# Tuning a nanobody against a Roseovarius DUF1127 protein

The target is a DUF1127 domain-containing protein from Roseovarius, and the sequence used may be just one domain of it. The site is mostly helical, with adjoining loops, and mixes hydrophobic and acidic side chains.

Target sequence: MAIAVDTRRATAHHLSEDLSVAVYAAVQRVVNYRAYRRTIRELSELSSYDLADLGLHRSEIRRVAHESVYGTRP

The binder is a 123-residue nanobody, starting from: QVQLQESGGGLVQAGDSLRLSCAASGRSFGLYRYGWFRQAPGKEREFVAASASRGKSADSVKGRFTISRNNAKNTVYLQMNSLKPEDTAVYYCVAVSAFRGRYLEREEEYEYWGQGTQVTVSS

Folding the sequences together gives this model.
């Protein structure tokens, strides 16, 4: 097994993996944004009474939607 | 998508109080409605309380049990006061999406169930 051949294959494999990661990340950004917007819409359609059952005020809708998709910042 | 873990159960005397906790893991805690069911030995599972419109509760526990939630701690509570031997059961925390659940007294409405915590009330 030639070391040079293994090095070239490992390098080519690394570049292909980097491209796949970049495409996956770009797709995930779109999926997350659409999920975020959908969550805002769904929460906005709830009555204030329904929001109170969730422990929420209408002013919190965007924050909660963002946290549900992207997580809480430290 | 949420995972539920109950705690706080145990053996108590009739007339005592006990607070059950339900830790929910997952990113979307605030988007779910929560409730409690219980199952006594040899009996069918029954509704206890749900976090809806002022904390709806079953007639058998009305005025004694109170459900509450703390969104900052991702935790749901069941405060049980004036406990009776008839309250002896395994208590389950349950959850359903805020956008779907309609009849929160029905067990089939809930998507997620905890493992349960035993509460035993001696005379």
């Amino acid at each position: 097994m030639a070391i040079a051949v293994d090095t070239r294959r490992a390098t080519a494999h690394h570049l292909s993996e980097d491209l796949s990661v970049a495409v996956y990340a770009a797709v995930q950004r779109v999926v997350n944004y659409r999920a975020y917007r959908r969550t805002i819409r769904e929460l906005s359609e709830l009555s204030s009474y329904d929001l109170a059952d969730l422990g929420l005020h209408r002013s919190e809708i965007r924050r909660v939607a963002h946290e549900s998709v992207y997580g809480t910042r430290p | 998508q949420v995972q539920l873990q109950e705690s706080g159960g145990g053996l108590v005397q009739a007339g005592d109080s006990l607070r059950l906790s339900c830790a929910a893991s997952g990113r979307s805690f605030g988007l779910y409605r929560y409730g409690w069911f219980r199952q006594a030995p040899g009996k069918e599972r029954e509704f206890v309380a749900a976090s809806a419109s002022r904390g709806k509760s079953a007639d058998s526990v009305k005025g004694r049990f109170t459900i509450s939630r703390n969104n900052a701690k991702n935790t749901v509570y069941l405060q049980m006061n004036s406990l009776k031997p008839e309250d002896t059961a395994v208590y389950y925390c349950v959850a359903v999406s805020a956008f779907r659940g309609r009849y929160l007294e029905r067990e089939e409405e809930y998507e997620y169930w905890g493992q349960g915590t035993q509460v035993t009330v001696s005379s």

Numbering runs sequentially along each chain, not by an antibody scheme. All structures and binding effects here are model predictions, not experimental findings. Each design mutates the template, meaning the best binder so far, and is compared with it. Mutations are always in the binder.

## Design 1

How do leucine 31 to phenylalanine and arginine 33 to isoleucine, both in CDR1, look for binding? Poor; predicted binding deteriorates.

In the template, Leu31 nestles against target Thr39, Leu43, Val64 and Ser68, while Arg33 forms salt bridges with target Asp50 and Asp53. The variant has no reliable pose. Crowding by the ring or loss of the positive charge could be responsible.

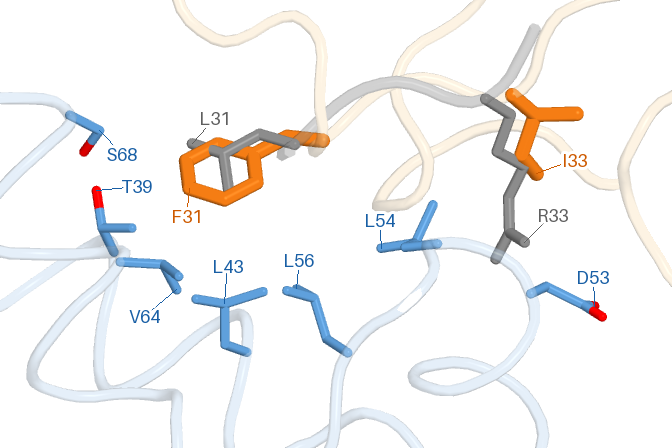
Leucine 31 to phenylalanine and arginine 33 to isoleucine near target Leu43, Asp53 and Val64, with old side chains gray, new ones orange and target residues blue. The close-ups each come from a single predicted structure, whose polar contacts are dashed; a bond that most other predictions lack is treated as absent in the text.

## Design 2

Would you expect serine 28 to aspartate, glycine 30 to threonine and tyrosine 32 to glutamate to destabilise the complex? No, predicted stability stays about the same.

All three CDR1 positions previously just graze the target. Asp28 now hydrogen-bonds to target Ser68, and Thr30 meets target Leu56 and Val64, while Glu32 remains marginal. Binder Arg27 and Leu31 lose some packing, perhaps cancelling the gains.

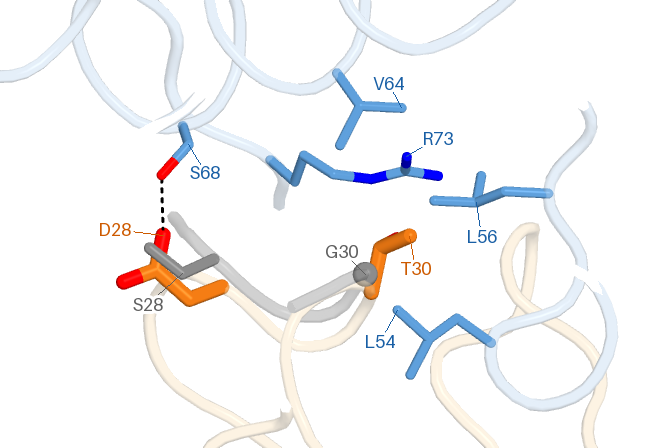
Glycine 30 to threonine and serine 28 to aspartate near target Leu56, Val64 and Ser68.

## Design 3

Is changing lysine 56 to leucine in CDR2 and tyrosine 110 to phenylalanine in CDR3 harmful or helpful? Neither, the model suggests.

These positions have no lasting contact with the target before or after, which probably explains the indifference.

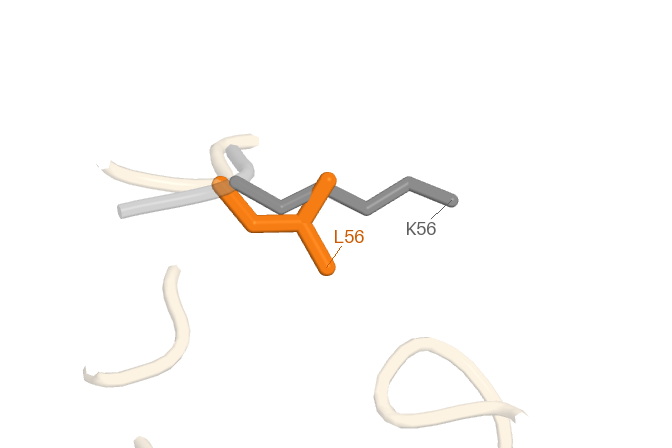
Lysine 56 to leucine, with no target residue near enough to draw.

## Design 4

Should arginine 27 to tryptophan with leucine 31 to threonine be considered a downgrade from the template? Yes, a predicted downgrade.

The template's Arg27 lies along target Ser68, Val69 and Gly71 and hydrogen-bonds to the Val69 backbone. Tryptophan lacks its flexible reach, and threonine offers less hydrophobic surface than Leu31. Either could matter, but the variant's pose is too uncertain to tell.

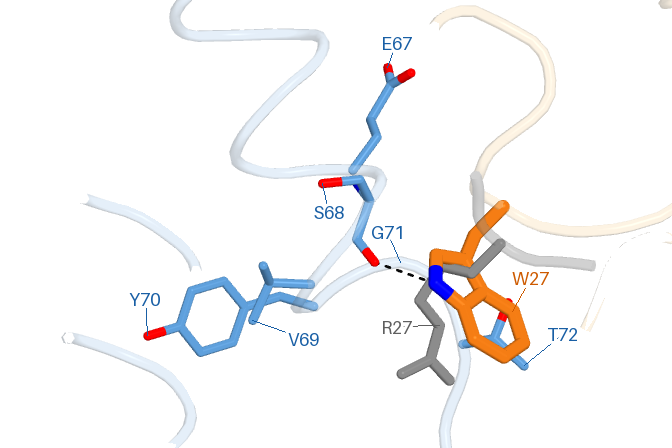
Arginine 27 to tryptophan near target Ser68, Val69 and Gly71.

## Design 5

How do glycine 30 to arginine and phenylalanine 99 to threonine look? Poor; binding is predicted to weaken.

Phe99, in CDR3, covers target Glu42, Leu43 and Leu46, a patch threonine may be too small to span. Arginine meanwhile brings bulk and charge to a spot beside target Leu54 and Leu56. No dependable pose emerges to test either idea.

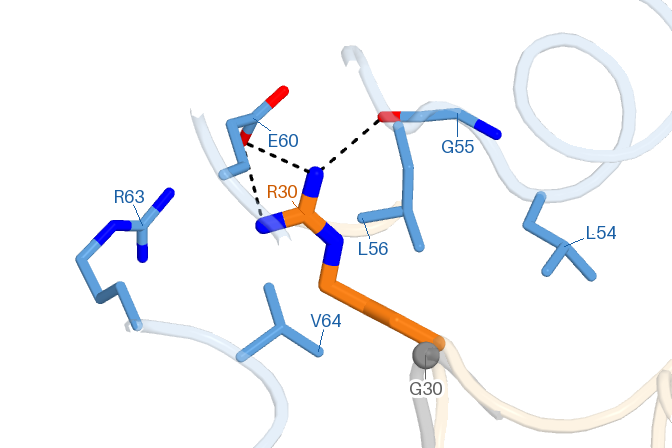
Glycine 30 to arginine near target Leu54, Leu56 and Val64.

## Design 6

Would serine 28 to threonine, glycine 30 to valine, lysine 56 to leucine and phenylalanine 99 to arginine destabilise the complex? No, it is predicted to be stabilised, and this design becomes the template.

Val30 packs against target Leu43 and Val64, supplying hydrophobic surface that glycine lacks. Arg99 trades the ring's packing for salt bridges with target Glu42 and Glu45. Thr28 only brushes the target, and binder Leu56 stays clear. The pose also shifts, rearranging binder Arg27's contacts, so no single mutation can take the credit.

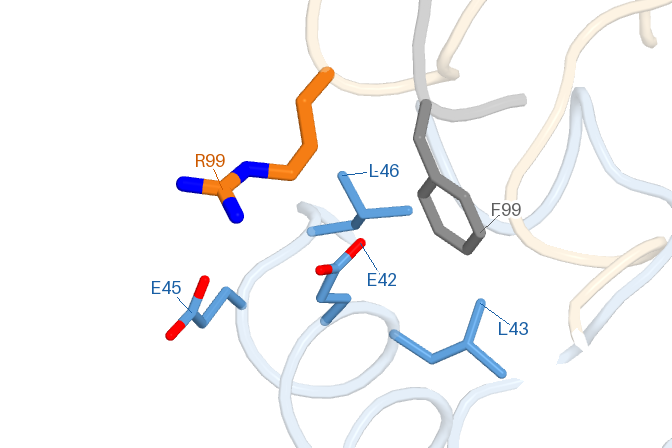
Phenylalanine 99 to arginine near target Glu42, Leu43, Glu45 and Leu46.

## Design 7

Is arginine 33 to valine with serine 53 to asparagine harmful or helpful? Harmful, by prediction.

Val33 forfeits the salt bridges to target Asp50 and Asp53. In CDR2, binder Asn53 keeps the backbone hydrogen bond to target Asp53 but loses serine's side-chain bond to it and its packing on target Ala52. The acidic patch seems to miss its partners.

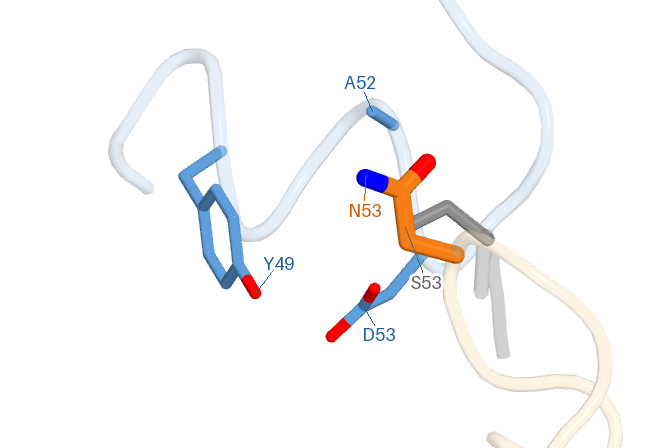
Serine 53 to asparagine near target Tyr49, Ala52 and Asp53.

## Design 8

Do arginine 99 to phenylalanine, arginine 100 to serine and tyrosine 103 to proline make a downgrade? No, a predicted upgrade, and all three enter the template.

Phe99 gives up the salt bridges and again covers target Glu42, Leu43 and Leu46 as the pose shifts. Burying those leucines may be worth more than pairing charges. Positions 100 and 103 make no steady contact, but they could affect CDR3's shape.

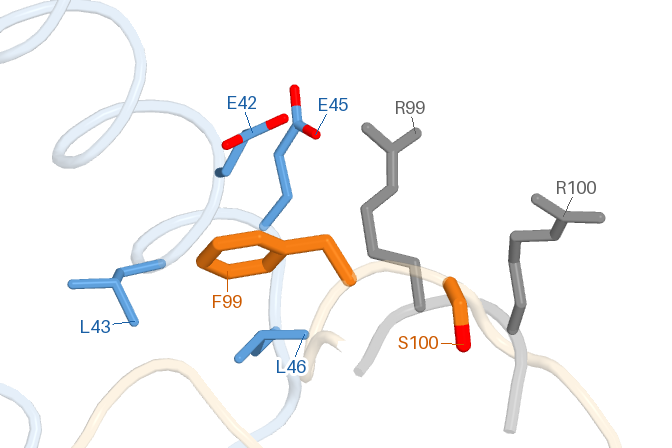
Arginine 99 to phenylalanine and arginine 100 to serine, with target Glu42, Leu43, Glu45 and Leu46.

## Design 9

How do serine 53 to tyrosine, arginine 54 to phenylalanine and phenylalanine 99 to leucine look? Poor; modelled binding declines.

Tyr53 packs against target Ala52 but loses serine's hydrogen bonds to the target's Tyr49 backbone and, through its side chain, Asp53. Phe54 loses arginine's faint touch on target Tyr49, and the smaller Leu99 misses target Leu43. New contacts from binder Leu31 and Arg102 apparently fail to compensate.

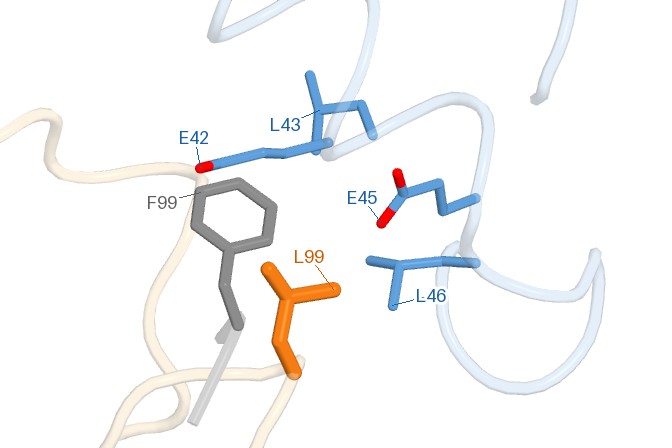
Phenylalanine 99 to leucine near target Glu42, Leu43 and Leu46.

## Design 10

Would you expect valine 30 to glutamine, tyrosine 32 to glutamine and serine 51 to threonine to destabilise the complex? Yes, the model expects so.

Gln30 still touches target Val64, though a polar amide probably suits that neighbour less than valine does. Position 32 stays peripheral. Thr51, in CDR2, loses serine's hydrogen bond to the target's Asp53 backbone, another possible cost.

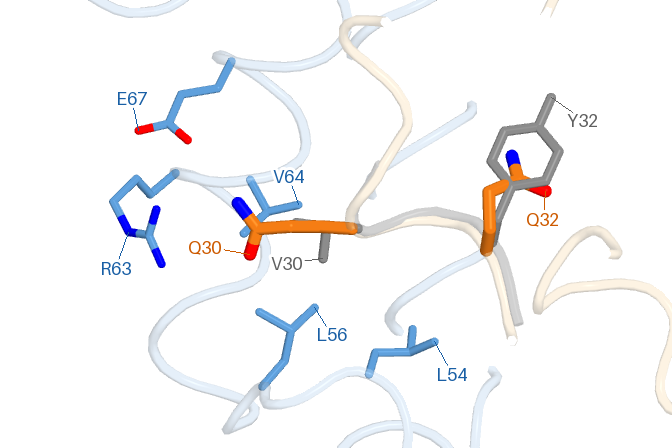
Valine 30 to glutamine and tyrosine 32 to glutamine near target Leu54, Leu56 and Val64.

## Design 11

Is arginine 54 to glycine with proline 103 to asparagine harmful or helpful? Helpful, according to the prediction, and both are carried into the template.

Arg54 only skims target Tyr49, whereas Gly54 makes a backbone hydrogen bond to target Asp53. Glycine's flexibility may let CDR2 settle there, although binder Ser53 loses its side-chain bond. Binder Arg27 regains its hold on target Val69. Asn103 makes no steady contact, but an indirect contribution remains possible.

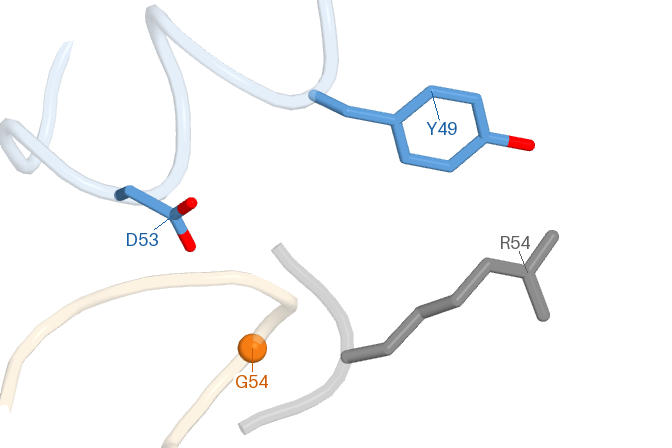
Arginine 54 to glycine near target Tyr49 and Asp53.

## Design 12

Should serine 53 to asparagine with phenylalanine 99 to isoleucine count as a downgrade? Yes, a large predicted one.

Binder Asn53 retains the backbone bond to target Asp53, but Ile99 reaches only target Glu42, losing both Leu43 and Leu46. Binder Arg27, Leu31 and Asn71 also shed contacts, suggesting a looser fit throughout.

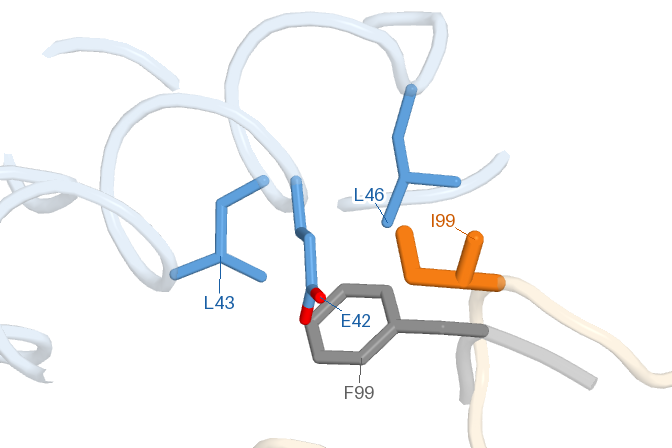
Phenylalanine 99 to isoleucine near target Glu42, Leu43 and Leu46.

## Design 13

How do serine 51 to arginine, alanine 52 to proline, glycine 54 to leucine and phenylalanine 99 to leucine look? Very poor; predicted binding falls sharply.

Arg51 gains salt bridges with target Asp50 and Asp53, Pro52 packs against that Asp53, and binder Leu54 meets target Tyr49. However, Gly54's backbone bond disappears, Leu99 misses target Leu46, and framework Arg69 loses its bond to the target's Leu54 backbone. Added contacts need not outweigh lost ones.

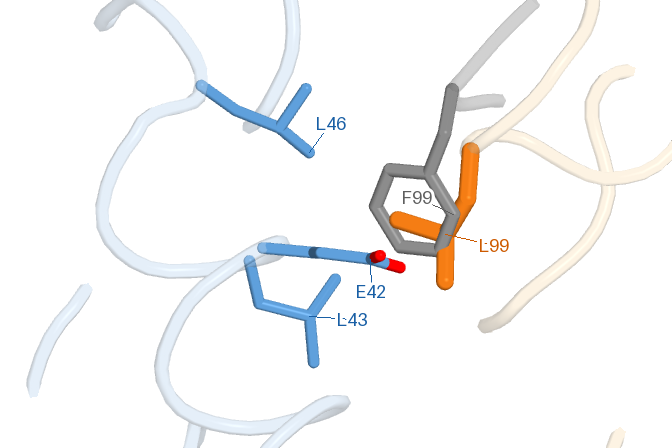
Phenylalanine 99 to leucine beside target Glu42, Leu43 and Leu46.

## Design 14

Would threonine 28 to asparagine, leucine 31 to isoleucine and tyrosine 32 to leucine destabilise the complex? Yes, the predicted loss is severe.

Positions 28 and 32 remain marginal. Ile31 keeps target Leu43 but loses Thr39 and Ser68, and binder Arg27 loses its bonds to the target's Ser68 and Val69 backbone. Isoleucine branches closer to the main chain than leucine and may fit this niche badly.

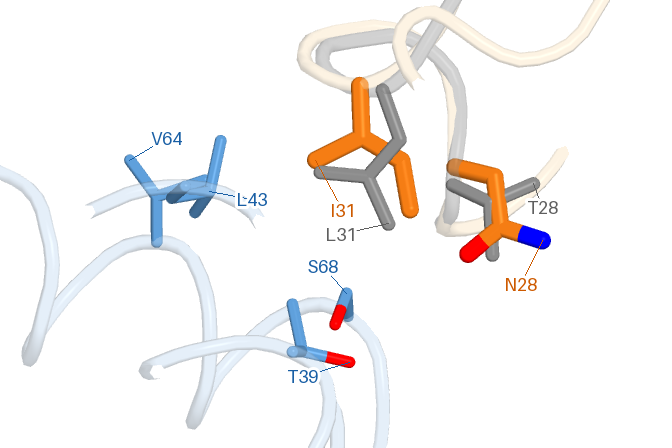
Leucine 31 to isoleucine and threonine 28 to asparagine near target Thr39, Leu43 and Ser68.

## Design 15

Are arginine 27 to serine, tyrosine 32 to isoleucine, glycine 54 to histidine and phenylalanine 99 to tyrosine together harmful or helpful? Very harmful, the model indicates.

No trustworthy pose remains. Serine probably cannot reach the target backbone that Arg27 holds, histidine may disturb Gly54's bond, and Tyr99 brings a hydroxyl to a largely hydrophobic patch. Their effects cannot be separated from one another or from Ile32's.

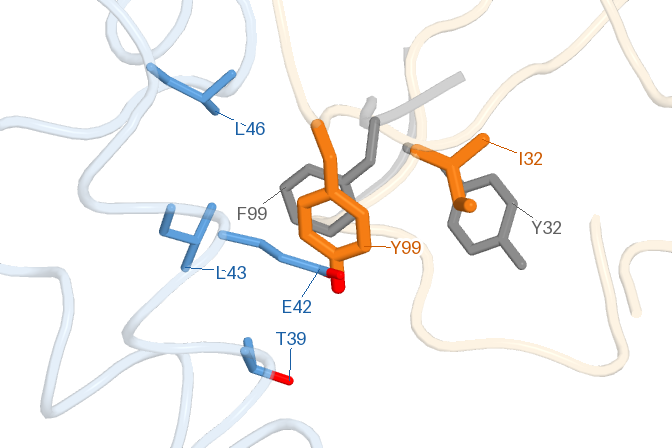
Phenylalanine 99 to tyrosine and tyrosine 32 to isoleucine, with target Thr39, Glu42, Leu43 and Leu46.

## Design 16

Do tyrosine 32 to tryptophan, arginine 33 to aspartate and phenylalanine 99 to serine amount to a downgrade? Yes, a steep predicted downgrade.

The model cannot place this variant with confidence. Asp33 would be expected to repel target Asp50 and Asp53, which arginine attracts, and Ser99 offers the target's leucines little cover. Trp32 adds bulk at a peripheral position, with unknown effect.

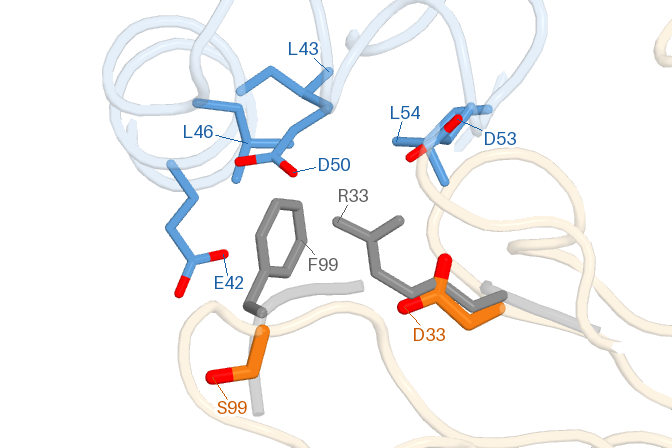
Arginine 33 to aspartate and phenylalanine 99 to serine, laid onto the template's pose, near target Leu43, Leu46, Asp50 and Asp53.

## Design 17

How do valine 30 to glycine, glycine 54 to tyrosine, alanine 98 to valine and glutamate 105 to aspartate look? Very poor; computed binding deteriorates greatly.

Again the pose is uncertain. Gly30 removes the side chain that meets target Leu56 and Val64, Tyr54 may upset CDR2's backbone bonding, and Val98 may crowd target Leu54, where alanine rests. Glu105 has no steady contact to lose.

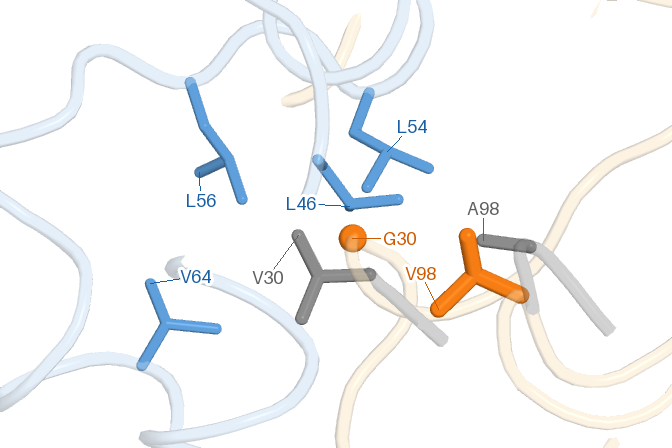
Valine 30 to glycine and alanine 98 to valine near target Leu46, Leu54, Leu56 and Val64.

## What the target wants

Design 11 is the overall best, predicted to bind far better than the start, with a moderately confident interface. It differs from the start at Thr28, Val30, Gly54, Leu56, Ser100 and Asn103.

Its sequence is: QVQLQESGGGLVQAGDSLRLSCAASGRTFVLYRYGWFRQAPGKEREFVAASASGGLSADSVKGRFTISRNNAKNTVYLQMNSLKPEDTAVYYCVAVSAFSGRNLEREEEYEYWGQGTQVTVSS

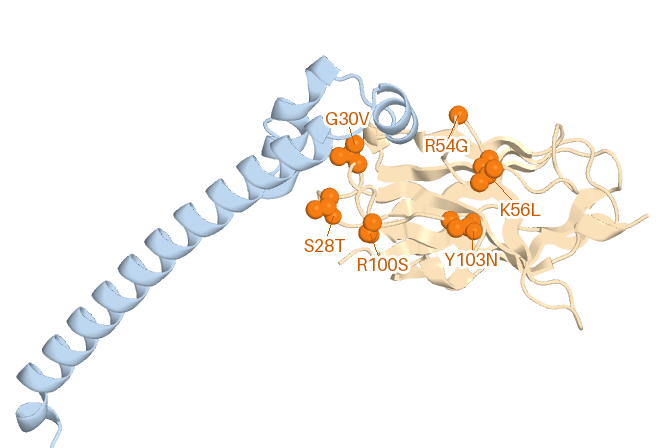
The whole final complex, with the target pale blue, the binder pale orange and side chains that differ from the start as orange spheres.

Every design combines mutations, so the preferences at individual positions are inferences. The predictions favor well-fitted hydrophobic side chains in the binder: Val30 against target Leu56 and Val64, Leu31 against target Thr39, Leu43 and Ser68, and Phe99 across target Glu42, Leu43 and Leu46. Arginine at 99 is a workable alternative with different contacts, though the design restoring phenylalanine does better.

They also favor a positive Arg33 facing target Asp50 and Asp53, a long Arg27 reaching the target's Ser68 and Val69 backbone, and small Ser53 and Gly54 bonding through their backbone to target Asp53. Around target Leu54 and Gly55, binder Ala98 supplies packing, and framework Arg69 and Asn71, never mutated, supply hydrogen bonds.

The predictions discourage removing or reversing the charge at binder position 33, replacing Arg27 or Leu31, putting long polar side chains at 30 or smaller ones at 99, and adding bulk at 53 or 54.